The target was a DsrE/DsrF-like family protein from Halobacteriales.

Target sequence: MQTVFHLGSADRAARALSNARNLLGDETVRVDAVAVVANGDGVRALLRRGEYREDVADLGGRVDFLACANSLDRYDLTPDDLADGVDVVSSGVGELTRLQSGGYAYVKP

Starting antibody Fv, numbered sequentially along each chain: VH: QVQLVQSGAEVAKPGTSVKLSCKASGYTSAYRVYQWVKQRPGQGLEWIGTINLISGKTGYAQKFQGKATLTADKSSKTVYMHLSSLASEDSAVYYCARDFYERGRWSYYWGQGTSVTVSS VL: DIVMTQSHLSMSTSLGDPVSITCKASQDVEAYVAWYQQKPGQSPRRLIYSADARDIGVPDRFTGSGAGTDFTFTISSVQAEDLAVYYCQQGLGLRYTFGGGTKLEIK

Folding the sequences together gives this model.
Amino acid sequence: MQTVFHLGSADRAARALSNARNLLGDETVRVDAVAVVANGDGVRALLRRGEYREDVADLGGRVDFLACANSLDRYDLTPDDLADGVDVVSSGVGELTRLQSGGYAYVKP
Amino acid sequence: QVQLVQSGAEVAKPGTSVKLSCKASGYTSAYRVYQWVKQRPGQGLEWIGTINLISGKTGYAQKFQGKATLTADKSSKTVYMHLSSLASEDSAVYYCARDFYERGRWSYYWGQGTSVTVSS
Amino acid sequence: DIVMTQSHLSMSTSLGDPVSITCKASQDVEAYVAWYQQKPGQSPRRLIYSADARDIGVPDRFTGSGAGTDFTFTISSVQAEDLAVYYCQQGLGLRYTFGGGTKLEIK
């Protein structure tokens, strides 16, 4: 199974990360790939000095964290602001579309 | 392999203008903010401004407002710097620099520099 | 514009010794400080960003620290290849300023 969590707001980050942990720990599910795509305010959840930096680091070996470049631009953020291992994609919605076209299940926490 | 390739050396007369270019090759990172930096011979680094290749948004150091103009061409993935009303103090090496993604981490690259010489 | 002040134009050190270079910002720049190395005839190279993060491929002997207005760059054991000019740069709000540079020399 392949799952993408859409993180559109930092207020939803705790739930998104908890859901990702629960999915990875669910022995009844064969998890092949997990991604978190952050856009809008959600990119603030992926900051290297942010509230969730330890969760992102802990999950970074098993979860693909992806930040929307248009959202970074909106908030005057650069890749230097992101936690290690967080990748940047051209647009969050474009990435969500590509992943779903590739067979990812979409979850919006 | 990512490289920032800058245009060739310029020799110009006082009062004229030049347009320099900077283009990333070998990788197209989604993040697209460039900075431009001036260095006169034997002197330190001076920030000129930044430009976002996609949005065209710019910011300038106060010293360079009216002197430098940054533009972008999304289709060629090239950023440009126009220097106007050239004078002897504009003789310098001009660098561009930007972020790129490599091996699960972000890194920072500088172009090779473009020498501008304003002849008297 | 925010001013970044490096108090020393040059510093002399011996191979194997530690060296620290300081930079002071004219206002709070949080942790938005980078450190660059420039060897003669070369383009600058970023060593440290976000005050204390090493860029890819930067040796462990290079460290950074600080927040707010006071920042320190340290080479724990100077090597011959470390002879260069070192610049701090603040980047708060995508508006950058460089310090004046500090030339590292071997005695």

All structures and outcomes here were computed, and no affinity was measured.

The first variant, heavy R32K with light D52R/L94D, scored far below the starting design. Heavy R32 had hydrogen-bonded to target N70, light D52 had formed a salt bridge with target R49, and light L94 had packed against target D76 and T78. The variant could not be placed reliably. Both light substitutions brought like charges together, a plausible but untested cause.

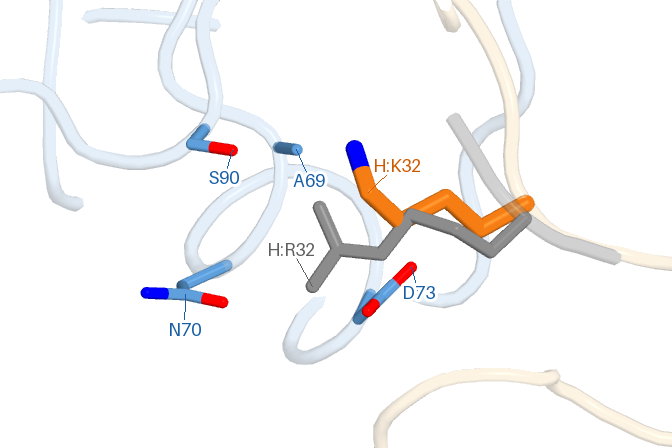
Heavy R32K is laid onto the earlier pose near target N70 and D73, with the old side chain gray, the new one orange and target residues blue. Throughout, dashed lines are the polar contacts of just the one model drawn; a bond that most other predictions lack is treated as absent in the text.

With heavy R32L/G104A and light L94M, the modelled interface deteriorated sharply, leaving no dependable pose. Leucine could not reproduce the side-chain hydrogen bond to target N70, and alanine might have disturbed the backbone hydrogen bond between heavy G104 and target G85.

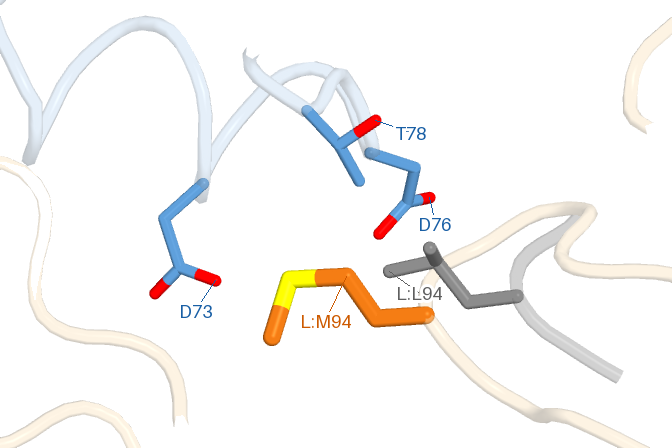
Light L94M is shown near target D73, D76 and T78.

Light A31D alone scored far below the running best, still the starting design. The alanine had rested against target R49, where an acid would seem suitable. Yet the variant's placement was uncertain, and the contacts offered no explanation.

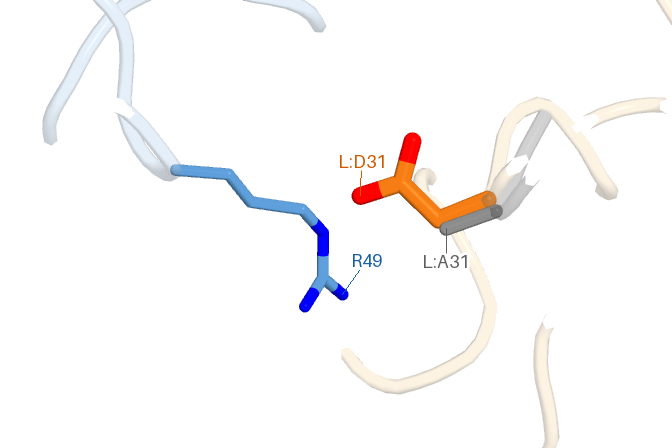
Light A31D is laid onto the earlier pose beside target R49.

Heavy Y101H with light Y32F/A53H was expected to hurt greatly. Heavy Y101 had packed against target D87, light Y32 had hydrogen-bonded to target D81, and light A53 had only grazed target R48. Phenylalanine lacked the hydroxyl for that bond, but without a trustworthy pose no single substitution could be blamed.

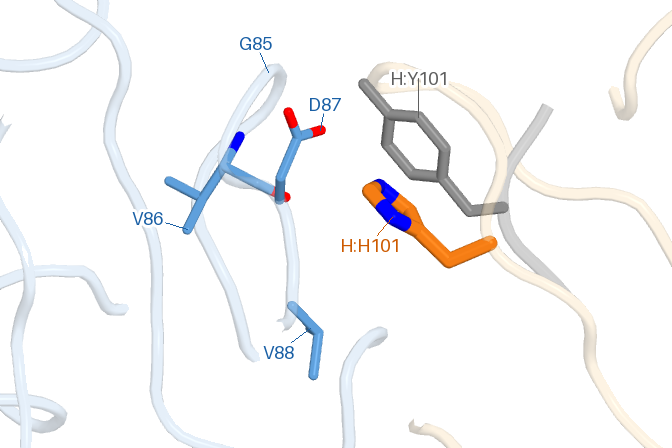
Heavy Y101H is shown beside target G85 through V88.

The modelled interface also deteriorated severely with heavy G104A and light Y32P/L94F, and the binding mode was unresolved. Proline removed the ring and hydroxyl that had met target D81 and could have distorted the light loop, while the glycine facing target G85 was again replaced.

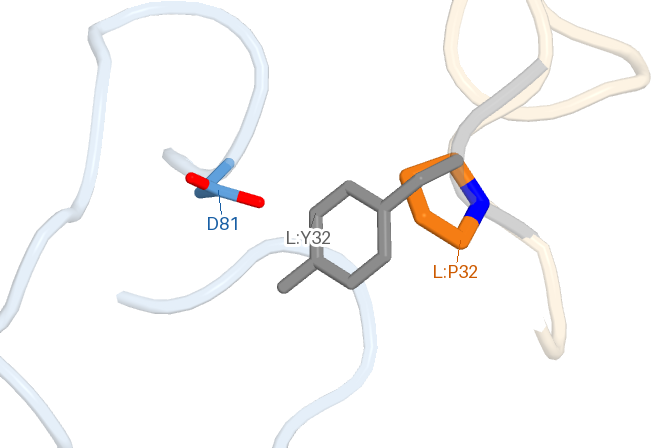
Light Y32P is laid onto the earlier pose near target D81.

Light Y49Q scored below the running best. This framework tyrosine had hydrogen-bonded to target R48 and lain against both R48 and D80. No reliable pose emerged with glutamine, suggesting that a flexible polar side chain replaced the broad ring poorly.

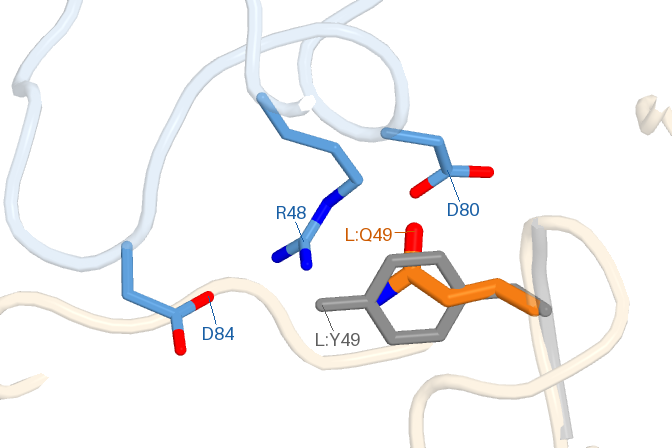
Light Y49Q is laid onto the earlier pose near target R48, D80 and D84.

Heavy T28I with light A31D/Y32K scored far above the starting design and became the running best. Light D31 formed a salt bridge with target R49, and light K32 replaced the tyrosine's hydrogen bond to target D81 with another salt bridge. Heavy position 28 made no lasting contact before or after, and heavy K57 lost its bridge to target D76. Since light A31D had fared badly alone, its value apparently depended on its companions. The neighboring acid and base may have worked as a pair, although neither light Y32K nor heavy T28I was tested separately.

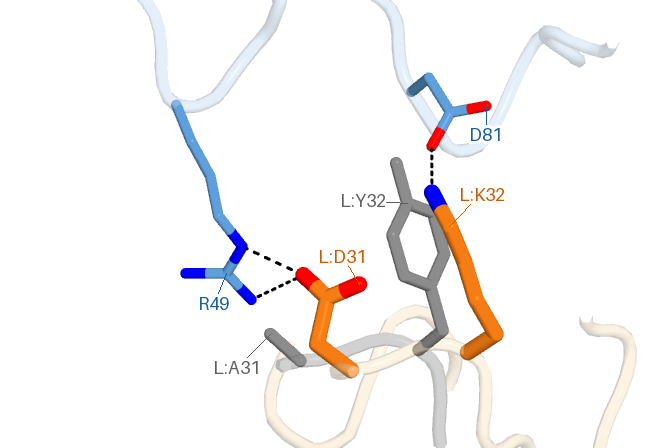
Light A31D/Y32K is shown with target R49 and D81.

On this new background, heavy Y101W with light Y49W/Y96M was expected to hurt considerably. Heavy W101 still covered target G85 through D87 but lost the hydrogen bond to the G85 backbone. Light W49 touched target R48 as well as D80, while light M96 gave up a faint contact with target T78. Heavy K57 regained target D76, but light S50 lost a hydrogen bond to the target D80 backbone and light D52 a bridge to target R48. The larger rings may have displaced their neighbors.

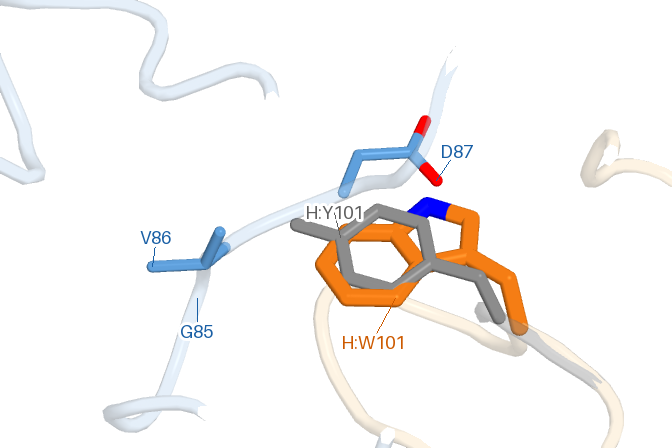
Heavy Y101W is shown against target G85, V86 and D87.

Heavy S29P/K57W/Y101K scored far below the running best and could not be positioned with confidence. Heavy S29 had hydrogen-bonded to target D87 and the V88 backbone, which proline was ill equipped to do. Lysine removed the ring lying along target G85 through D87, whereas heavy K57 had merely brushed target D76.

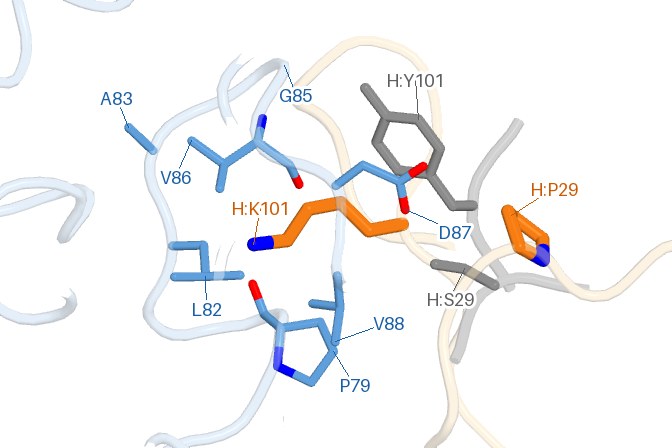
Heavy Y101K and S29P are laid onto the earlier pose near target P79 and G85 through V88.

The modelled interface deteriorated with light L94G. Leucine had packed against target T78, and glycine had no side chain to do so. Heavy K57 also took over target D73 from heavy N52. Lost packing or a looser loop could have accounted for the decline.

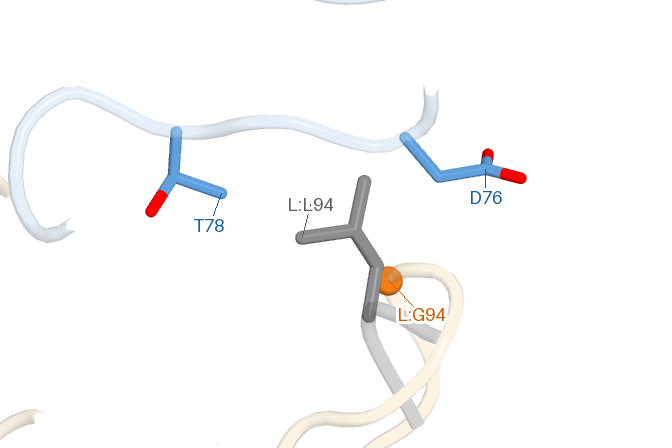
Light L94G is shown near target D76 and T78.

Heavy N52D was expected to hurt as well. Asparagine had hydrogen-bonded to target D73, whereas aspartate made no stable contact, probably because the acids repelled each other. A new bridge from heavy K57 to target D73 did not compensate.

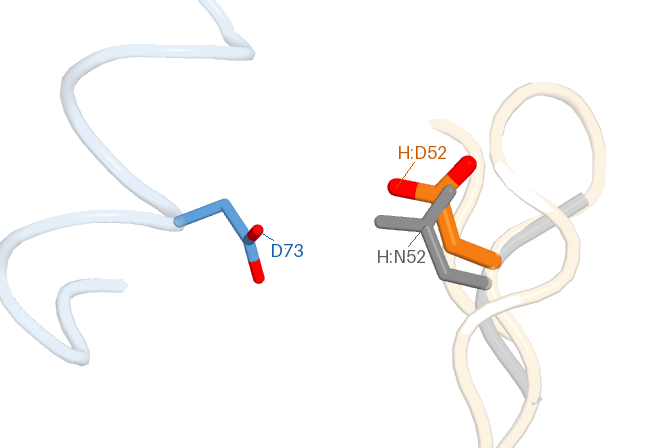
Heavy N52D is shown near target D73.

With heavy D99Y, the modelled interface improved, and this variant became the running best. The aspartate had touched target P79 while sitting close to the like charge of target D80. Tyrosine removed that conflict, packed along target T78, P79 and D80, and hydrogen-bonded to T78 and D80. Heavy K57 replaced heavy N52 at target D73, and the links from light S50 to target D80 and light D52 to target R48 disappeared, so these were apparently dispensable here.

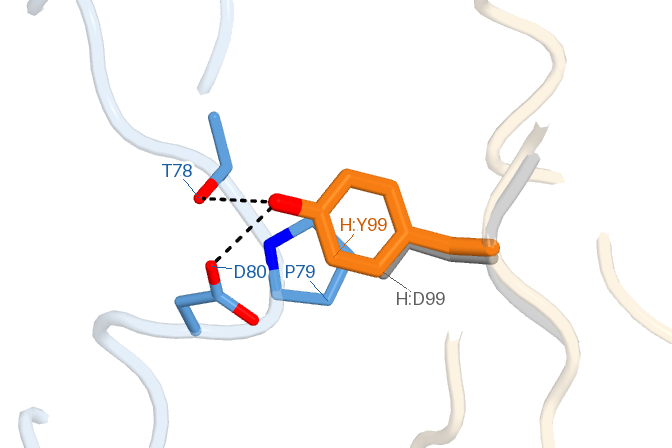
Heavy D99Y is shown against target T78, P79 and D80.

Heavy Y101F scored about level with the running best and was not kept. Phenylalanine lost the hydrogen bond to the target G85 backbone but packed along G85 through D87, implying that the hydroxyl added little.

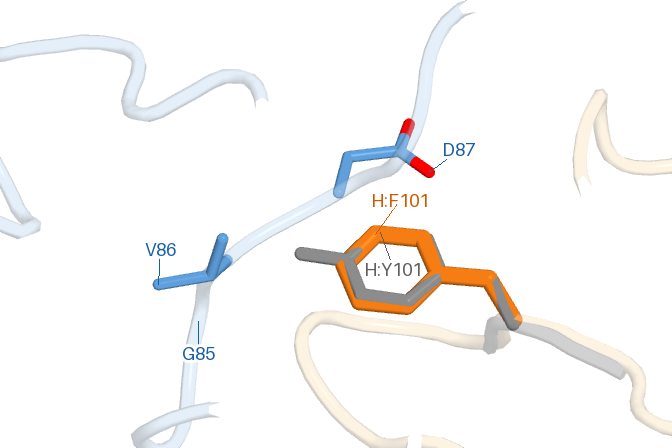
Heavy Y101F is shown beside target G85, V86 and D87.

Heavy Y31R/Y101V with light D52T made the modelled interface deteriorate greatly, and the pose shifted. Heavy Y31 had packed against target L72, T78, P79 and V88, but arginine only skimmed target N70 and D73. Heavy V101 moved to target V88 and V89, and light T52 lost the bridge to target R49. Heavy A30 left target V89 and S90. New polar contacts from heavy R32 and N52 around target D73 apparently could not offset these losses.

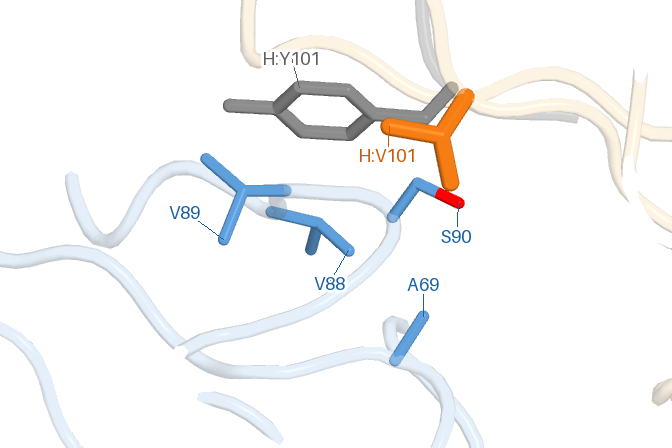
Heavy Y101V is shown near target V88 and V89, with the old binder laid onto the new pose.

Heavy Y99F left the modelled interface about as good as before and was not adopted. Phenylalanine kept the packing along target T78 through D80 without the hydrogen bonds. The earlier gain therefore probably came from the ring, the removal of the acid, or both.

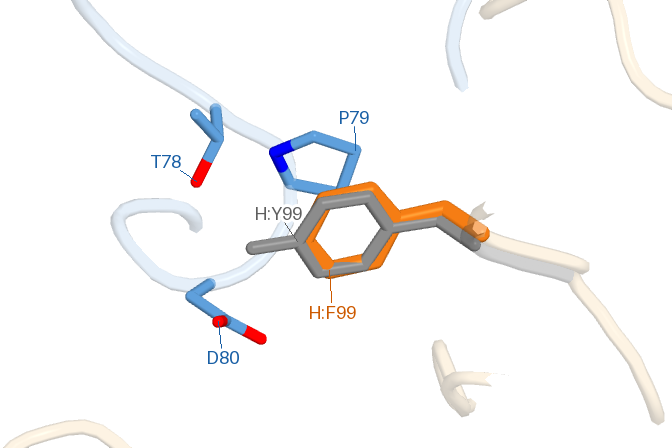
Heavy Y99F is shown against target T78, P79 and D80.

The best design overall carried heavy T28I/D99Y and light A31D/Y32K. It scored far above the start, with a confidently predicted interface.

Final sequence: VH: QVQLVQSGAEVAKPGTSVKLSCKASGYISAYRVYQWVKQRPGQGLEWIGTINLISGKTGYAQKFQGKATLTADKSSKTVYMHLSSLASEDSAVYYCARYFYERGRWSYYWGQGTSVTVSS VL: DIVMTQSHLSMSTSLGDPVSITCKASQDVEDKVAWYQQKPGQSPRRLIYSADARDIGVPDRFTGSGAGTDFTFTISSVQAEDLAVYYCQQGLGLRYTFGGGTKLEIK

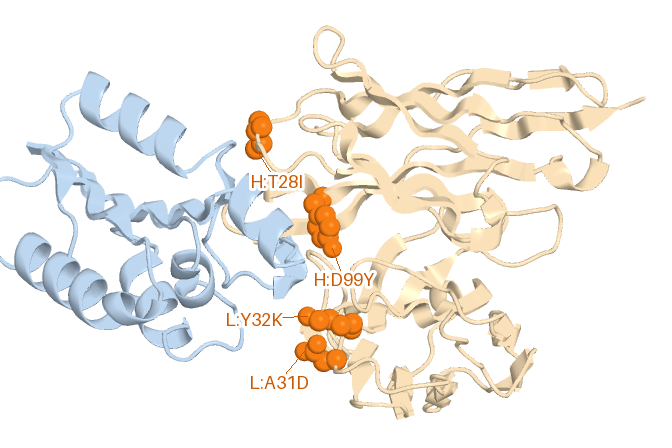
The final complex shows the target in pale blue, the binder in pale orange and the side chains that differ from the start as orange spheres.

Against this target, the predictions favored aromatic packing alongside matched charges. Heavy positions 99 and 101 accepted either tyrosine or phenylalanine, against target T78 through D80 and G85 through D87 respectively. Heavy Y31 and W106 covered target P79 and V88, heavy G104 bonded to the target G85 backbone, light Y49 lay against target R48 and D80, and light L94 supplied bulk near target D76 and T78.

The favored design met target R49 with acids at light 31 and 52. It met target D73, D80, D81 and D84 with heavy K57, light R46, light K32 and heavy R105 respectively. Light D31 was favored only together with light K32 and heavy I28. The predictions argued against acids at heavy 52 and 99, glutamine at light 49 and glycine at light 94. Replacing heavy Y31 or G104, or light D52, also looked risky, though these were changed only in combinations.